Mutating a nanobody against a PIN domain protein

An arginine on a loop of the target stood out at this site, surrounded in the starting model by five nanobody side chains. The target was a PIN domain-containing protein from the Parcubacteria group, and the binder was a 120-residue VHH. Nothing here was measured: every structure and every outcome was computed.

Target sequence: MRALVDADFLVALAKEDDSNHQKALVKVAELKDATIFITPFTVSEAVTVLSYKVSQNAARALLTSLRQKNFIELPMDKATIEQADKIFLTRKERGVSWIDRFNAALVKSYRLDCILSFDKFYKKVGIPDLF

Starting nanobody: QVQLQESGGGLVQAGGSLRLSCAASGSSGKILETDWDRQAPGKQRELVATIINNGFTYYADSVKGRFTISRDNAKNTVYLQMNSLKPEDTAVYYCNALVQLRDGNLKRYWGQGTQVTVSS

Computed backbone of the complex, before any changes:
């Protein structure tokens, strides 16, 4: 199993009162043998959100943990960014973020099996979120 | 246009070794990732190994510890070293690469495949 992790999943794991905290804990236990992929954008988003919603200390702890994990980091190369830009600029749908489109493009291009996210967008575009 | 040419397949006894090569040619893109997939008769194609342009590698559980993917950038060639081969490794092995085209779009290119047969 090769899964891309999204920032909302990481926040749900780290924030005990997140409405998805228990779902995230169960999913981590189910996927302990999976290979987890991450992007630098996801790291940045997750620690920023945790700083706002919990504390700076919690955000610092998350950043340190993510830099030490055995996640496979996908490169932040110009090609993938340009693809996400192109998709974003040609779509008219309100409320689908650049990051959601970027993650969807990565799952498809790198042939990953699923995404760890609670966002309903991914199912709509045919990406399994395993929830 | 990227063209991928596999070589190194053949017949080998169980416990033996083979090294597959995937030479990339053509000029109009940057290779972001190179994979080896395999397809046994009557089975779905499966991902075997990945090498990403930043050096990260991935292996399917069935081949971990036995197979090693590597890249020689000077020769624009990716290798799959297959050790401790088993009859279950018998398949057509396909090299494939994710390429950034000049217009920024990503496309996956496939080789024609090379047969690997492991006899008991």
């Amino acid at each position: 199993m090769r899964a891309l992790v999204d920032a909302d999943f990481l926040v749900a794991l780290a924030k005990e009162d997140d409405s998805n905290h228990q779902k995230a804990l169960v999913k981590v236990a189910e996927l302990k043998d999976a290979t987890i992929f991450i992007t630098p954008f996801t790291v940045s988003e997750a620690v920023t959100v945790l700083s706002y919603k919990v504390s700076q200390n919690a955000a610092r702890a998350l950043l340190t943990s993510l830099r030490q994990k055995n996640f496979i980091e996908l490169p932040m190369d110009k090609a993938t960014i340009e693809q996400a830009d192109k998709i974003f600029l040609t779509r008219k749908e309100r409320g689908v973020s650049w990051i959601d489109r970027f993650n969807a493009a990565l799952v498809k291009s790198y042939r990953l099996d699923c995404i760890l996210s609670f966002d309903k967008f991914y199912k709509k575009v045919g990406i399994p979120d395993l929830f | 246009q990227v063209q991928l040419q596999e070589s190194g397949g053949g017949l080998v006894q169980a416990g033996g070794s083979l090294r597959l090569s995937c030479a990339a040619s053509g000029s109009s893109g940057k290779i972001l990732e190179t994979d080896w997939d395999r397809q046994a008769p009557g089975k779905q194609r499966e991902l075997v190994a990945t090498i990403i342009n930043n050096g990260f590698t991935y292996y399917a559980d069935s081949v971990k510890g036995r197979f090693t993917i590597s890249r020689d950038n000077a020769k624009n060639t990716v290798y799959l070293q297959m050790n401790s081969l088993k009859p279950e490794d018998t398949a057509v092995y396909y090299c494939n690469a994710l390429v950034q085209l000049r217009d920024g779009n990503l496309k996956r290119y496939w080789g024609q495949g090379t047969q690997v047969t492991v006899s008991s």

Numbering ran sequentially along each chain, not by an antibody scheme. That arginine, Arg111, met the binder's Asp35, Asp37, Asn96, Arg108 and Trp110. CDR3 also lay against the target's helical residues Ala79, Gln83, Ser109 and Tyr110, while CDR2 covered the loop from Ile72 to Pro75 and the strand residues Arg2, Thr35 and Phe37. Each trial was made on, and compared with, the best design so far, called the parent.

Trial 1. Gln100→His changed a CDR3 residue that rested on the target's Ala79. The prediction was that the binder might well bind just as before, and the parent was retained. Histidine also lay against Ala79, so this contact apparently did not require glutamine.

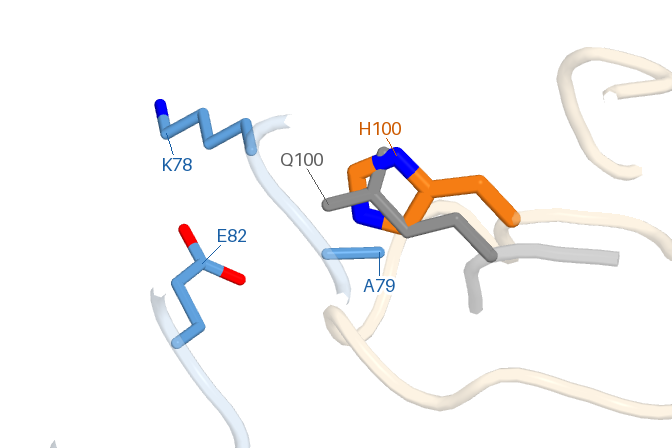
Gln100→His beside the target's Lys78, Ala79 and Glu82, with the old side chain gray, the new one orange and target residues blue. These views use one predicted model apiece and draw its polar contacts as dashes; only those that persist from model to model count as bonds in the text.

Trial 2. Arg108→Val replaced a CDR3 arginine that hydrogen-bonded to the backbone of the target's Ser109 and lay against Arg111 despite their like charges. When valine went in, predicted affinity fell sharply. No reliable pose emerged. The short, branched side chain could not have kept the hydrogen bond, and removing the like charge evidently did not compensate.

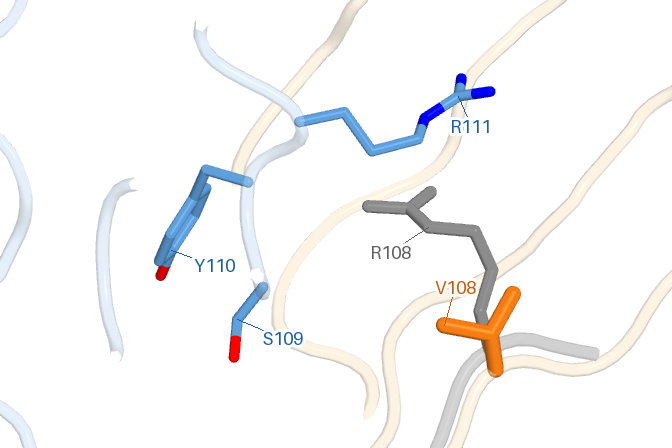
Arg108→Val laid onto the parent's pose, with the target's Ser109, Tyr110 and Arg111.

Trial 3. Ser28→Asn + Ile52→Asn altered a CDR1 serine with no consistent target contact and a CDR2 isoleucine touching the target's Phe37 and Pro75. With both in place, the modelled binder fell far short of the parent. Its placement became uncertain. Putting an amide on a hydrophobic patch was the likelier cause, but neither mutation was tested alone.

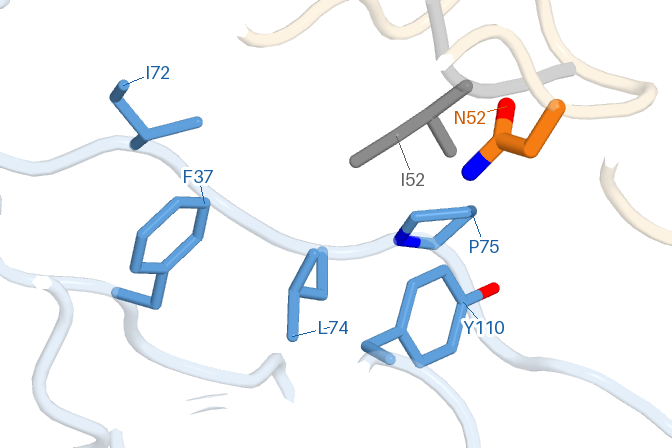
Ile52→Asn among the target's Phe37, Ile72, Leu74, Pro75 and Tyr110.

Trial 4. Gln100→Asn shortened the side chain on the target's Ala79 by one methylene. The variant's affinity was estimated to be close to the parent's, and it was not taken up. Asparagine still reached Ala79, again suggesting a tolerant position.

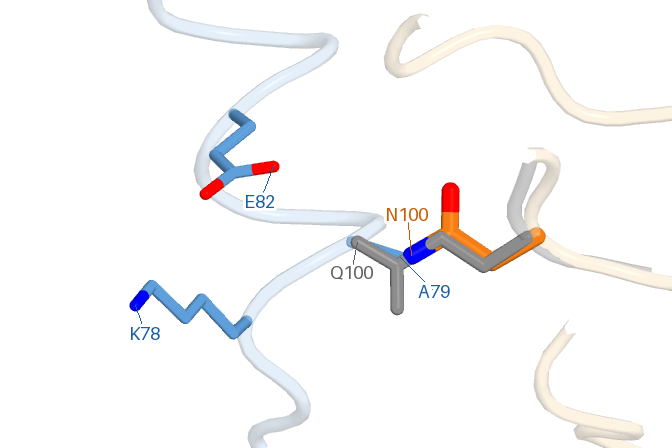
Gln100→Asn beside the target's Lys78, Ala79 and Glu82.

Trial 5. Asp35→His exchanged the CDR1 carboxylate that formed a salt bridge with the target's Arg111. This seemed to hurt predicted binding badly. The complex could not be modelled with confidence, plausibly because a larger, mostly neutral ring was a poor partner for the guanidinium group.

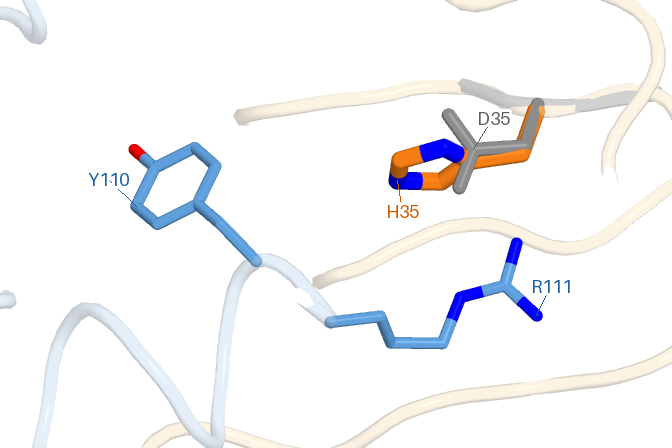
Asp35→His laid onto the parent's pose, with the target's Tyr110 and Arg111.

Trial 6. Asn53→Ser trimmed a CDR2 residue that only grazed the target's Pro75. By the prediction, the binder might well bind more avidly, and it became the parent. Serine was just as marginal against Pro75, so the contacts did not explain the gain.

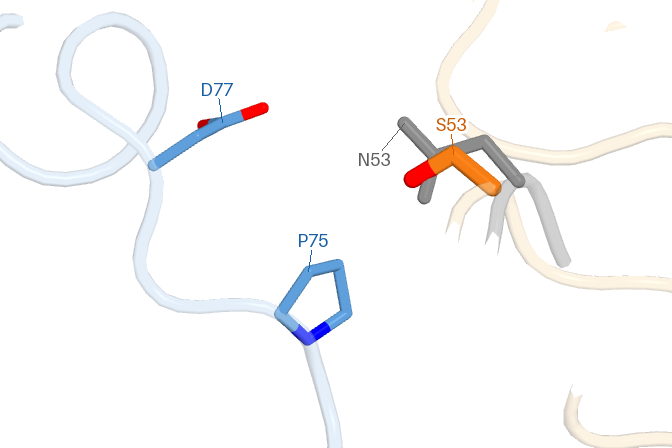
Asn53→Ser near the target's Pro75 and Asp77.

Trial 7. Glu33→Ser changed a CDR1 glutamate lying against the target's Tyr110. When serine went in, predicted affinity rose, and the new parent carried both Ser33 and Ser53. Serine hardly reached Tyr110. The benefit may have come from no longer partly burying a carboxylate that had no salt-bridge partner.

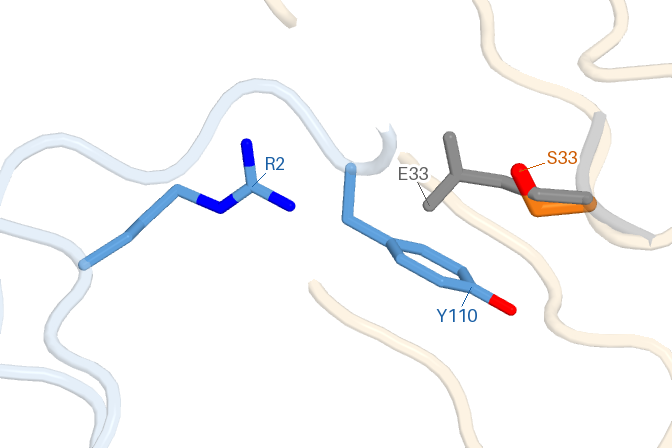
Glu33→Ser with the target's Arg2 and Tyr110.

Trial 8. Thr57→Pro + Tyr58→His altered neighbours in CDR2: the threonine brushed the target's Ile72, and the tyrosine lay across Arg2, Thr35 and Ile72. With the pair in place, the binder was predicted to underperform the parent. Proline still brushed Ile72, and histidine kept the tyrosine's partners while adding a hydrogen bond to Thr35. However, the binder's Asn54, Phe56 and Leu106 lost their packing against Pro75, Glu73 and Gln83, respectively. Either mutation could have shifted how the binder sat.

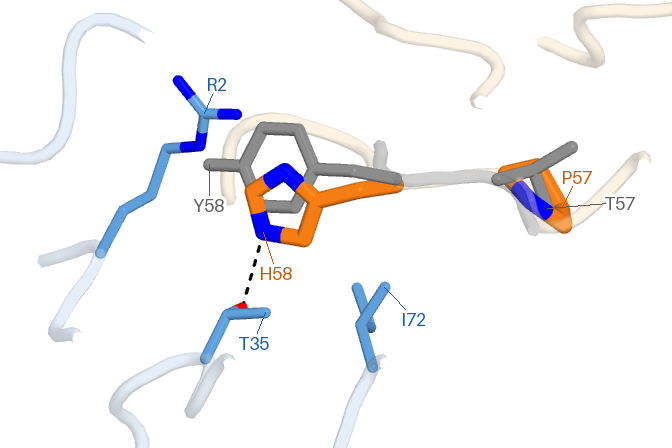
Thr57→Pro + Tyr58→His against the target's Arg2, Thr35 and Ile72.

Trial 9. Gln100→Tyr + Arg108→Phe put aromatic rings at the CDR3 positions contacting the target's Ala79 and its Ser109 and Arg111. Affinity was estimated to be far below the parent's. There was no trustworthy pose to inspect. Trial 2 cast suspicion on the loss of Arg108, although the tyrosine could have contributed.

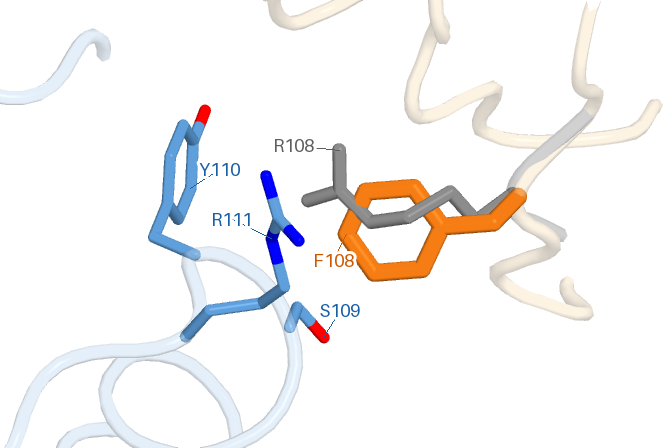
Arg108→Phe laid onto the parent's pose, with the target's Ser109, Tyr110 and Arg111.

Trial 10. Phe56→Ile replaced the CDR2 ring spanning the target's Ile72 and Glu73. The mutation seemed to weaken modelled binding. Isoleucine touched only Ile72, and a new hydrogen bond from the binder's Gln100 to the target's Glu82 did not make up the difference. The broad ring probably covered this loop better.

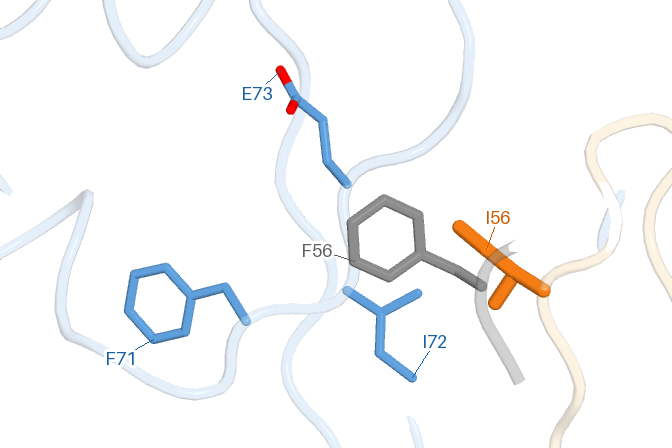
Phe56→Ile beside the target's Phe71, Ile72 and Glu73.

Trial 11. Thr57→Ser + Arg108→Thr changed the CDR2 residue skimming the target's Ile72 and the CDR3 arginine engaging Ser109 and Arg111. This binder was expected to bind much less avidly. It found no well-defined position on the target. That fitted the earlier arginine replacements, though the two mutations were not separated.

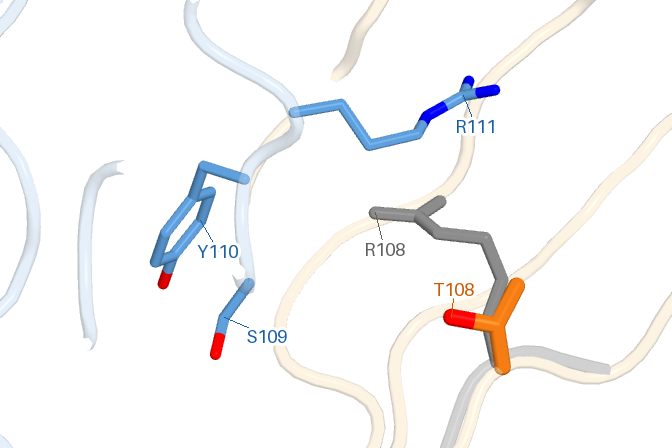
Arg108→Thr laid onto the parent's pose, with the target's Ser109, Tyr110 and Arg111.

Trial 12. Tyr58→Leu made the CDR2 side chain over the target's Arg2, Thr35 and Ile72 aliphatic. When leucine went in, computed affinity fell. It kept Arg2 and Ile72 but traded Thr35 for Phe37, and the binder's Phe56 came away from Glu73. Tyrosine's length and flat face may have seated CDR2 better.

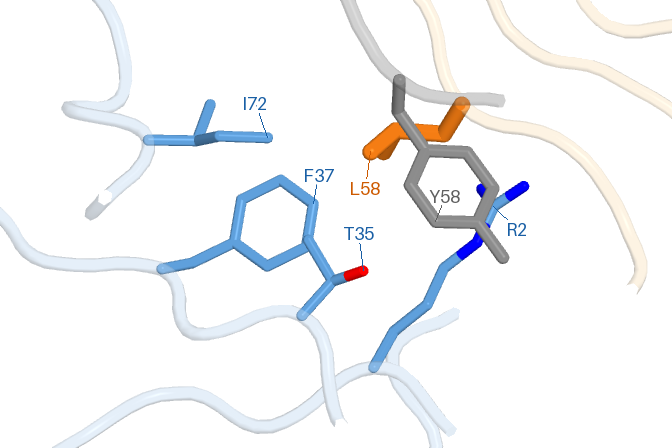
Tyr58→Leu among the target's Arg2, Thr35, Phe37 and Ile72.

Trial 13. Phe56→Ile + Leu106→Phe removed the ring on the target's Ile72 and Glu73 and enlarged the CDR3 leucine on Gln83. With both in place, the modelled binder trailed the parent by a wide margin. Ile56 made only glancing contact with its two partners, while Phe106 touched Gln83 and Ser109. The loss exceeded that from Phe56→Ile alone, suggesting that the bulkier residue at 106 did further harm in this combination.

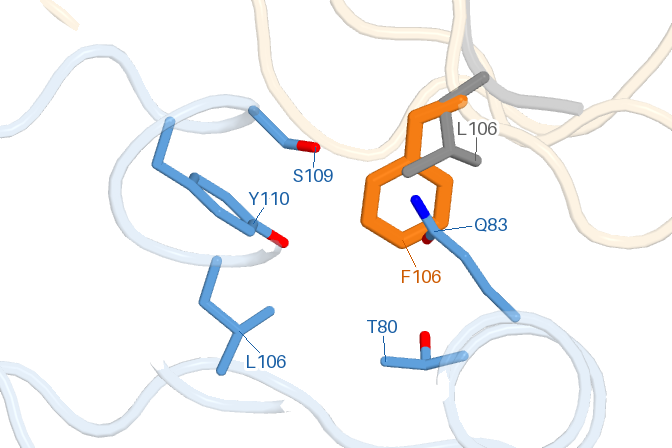
The binder's Leu106→Phe with the target's Thr80, Gln83, Ser109, Tyr110 and its own Leu106.

Trial 14. Asn96→Phe replaced a CDR3 amide that hydrogen-bonded to the target's Arg111. The variant's estimated affinity was much lower than the parent's. No convincing complex was obtained. A phenyl ring could not supply that hydrogen bond and probably crowded the arginine's polar surroundings.

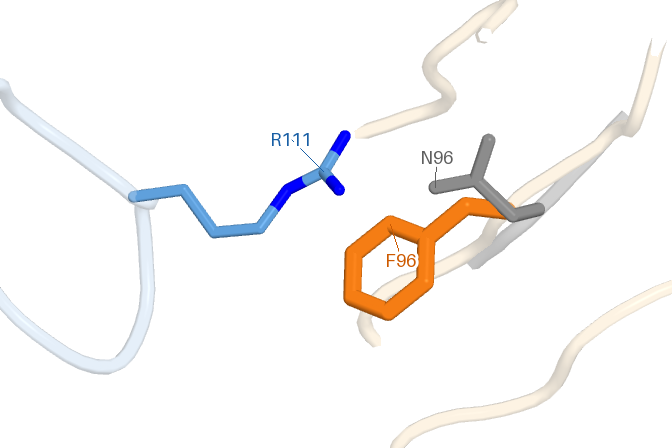
Asn96→Phe beside the target's Arg111.

Trial 15. Asn96→Asp turned the same hydrogen-bonding partner of Arg111 into a carboxylate of nearly identical shape. It seemed to hurt predicted binding. Aspartate did form a salt bridge with Arg111, but the binder's Leu106 lost contact with the target's Gln83. With Asp35 and Asp37 already on that arginine, a third negative charge may have cost more in repulsion and desolvation than it returned.

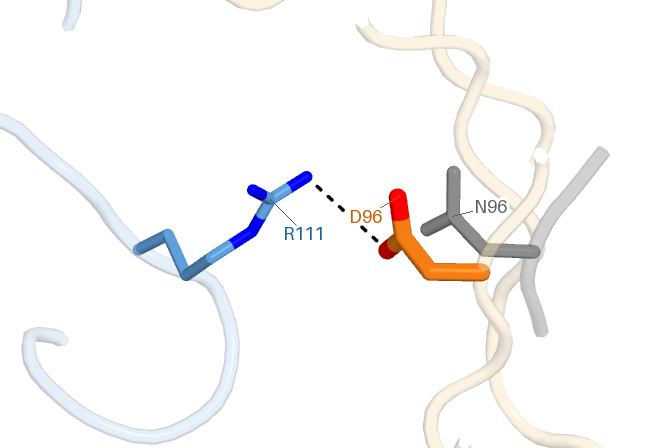
Asn96→Asp beside the target's Arg111.

Trial 16. Arg108→Lys kept the positive charge of the CDR3 residue that met the target's Ser109 backbone and Arg111. When lysine went in, predicted affinity dropped steeply. The pose was again unreliable, so charge alone appeared insufficient. Every replacement tried here lacked the flat guanidinium, a group able both to donate hydrogen bonds and to stack on another arginine.

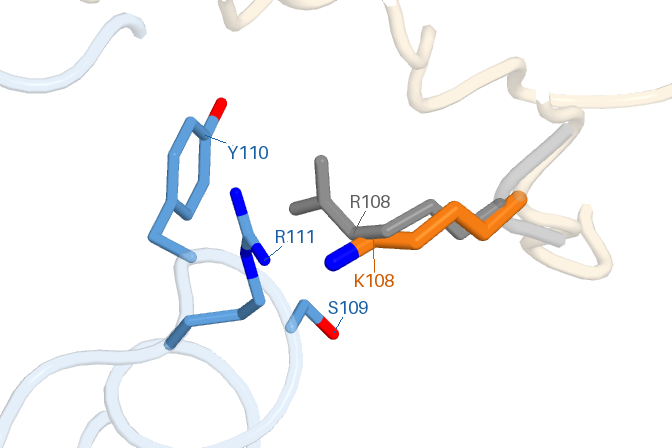
Arg108→Lys laid onto the parent's pose, with the target's Ser109, Tyr110 and Arg111.

Trial 17. Asn96→Glu swapped the amide bonded to the target's Arg111 for a longer, acidic side chain. With glutamate in place, the binder was predicted to do far worse than the parent. It could not be placed with confidence. Glutamate probably combined aspartate's surplus charge with some of phenylalanine's crowding.

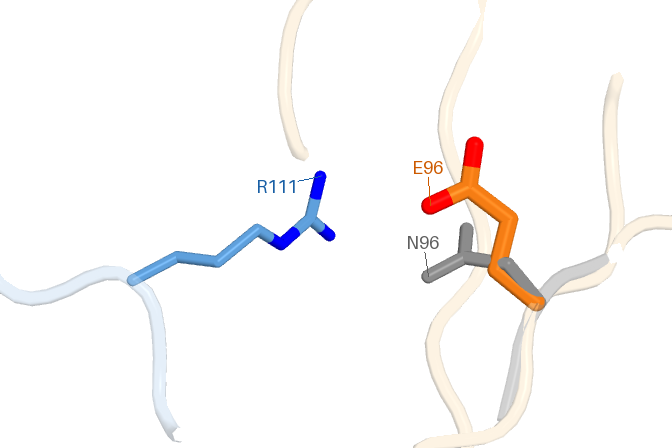
Asn96→Glu laid onto the parent's pose, with the target's Arg111.

Trial 18. Ile52→Leu + Lys107→Tyr changed a CDR2 isoleucine, which in this parent touched only the target's Pro75, and a CDR3 lysine with no lasting target contact. Affinity was estimated to be higher than the parent's, and both mutations were kept. Leucine reached Leu74, Pro75 and Tyr110, the binder's Tyr58 gained contact with Phe37, and Tyr107 found no steady partner. A better hydrophobic fit at 52 was the natural reading, though an indirect effect of Tyr107 was not excluded.

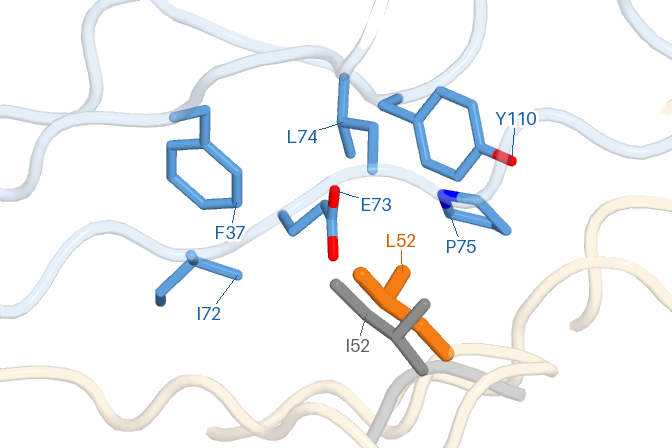
Ile52→Leu among the target's Phe37, Ile72, Glu73, Leu74, Pro75 and Tyr110.

The best design carried Glu33→Ser + Ile52→Leu + Asn53→Ser + Lys107→Tyr. It was predicted to bind far better than the starting nanobody, with moderate confidence in the modelled interface.

Final nanobody: QVQLQESGGGLVQAGGSLRLSCAASGSSGKILSTDWDRQAPGKQRELVATILSNGFTYYADSVKGRFTISRDNAKNTVYLQMNSLKPEDTAVYYCNALVQLRDGNLYRYWGQGTQVTVSS

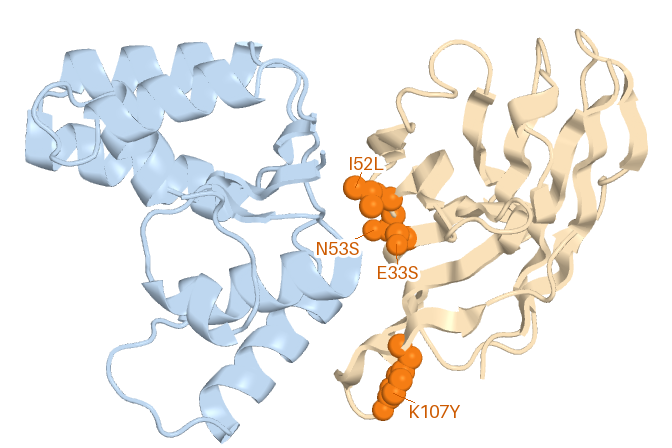
The final complex, with the target pale blue, the binder pale orange and side chains that differ from the start as orange spheres.

The predictions favored, above all, a precise polar setting for the target's Arg111: salt bridges from the binder's Asp35 and Asp37 (the latter never varied), a small neutral amide at 96, and arginine at 108, which also bonded to the target's Ser109 backbone. They argued against losing the carboxylate at 35, adding bulk or negative charge at 96, or replacing Arg108, even with lysine.

In CDR2 they favored a hydrophobic residue at 52, leucine in the best design, against the target's Leu74, Pro75 and Tyr110, with Phe56 and Tyr58 spread over the adjoining loop and strands. Aliphatic substitutes for either ring fared worse. Serine was preferred at binder positions 33 and 53, leucine looked safer than phenylalanine at 106, and 100 accepted glutamine, histidine or asparagine. The final model also had untested polar links from the binder's Lys30 to the target's Asp77, from Asn54 to the Glu73 backbone, and from Asp103 and Asn105 to Lys86. In the trials, a new hydrogen bond or salt bridge brought no predicted gain when packing was lost elsewhere.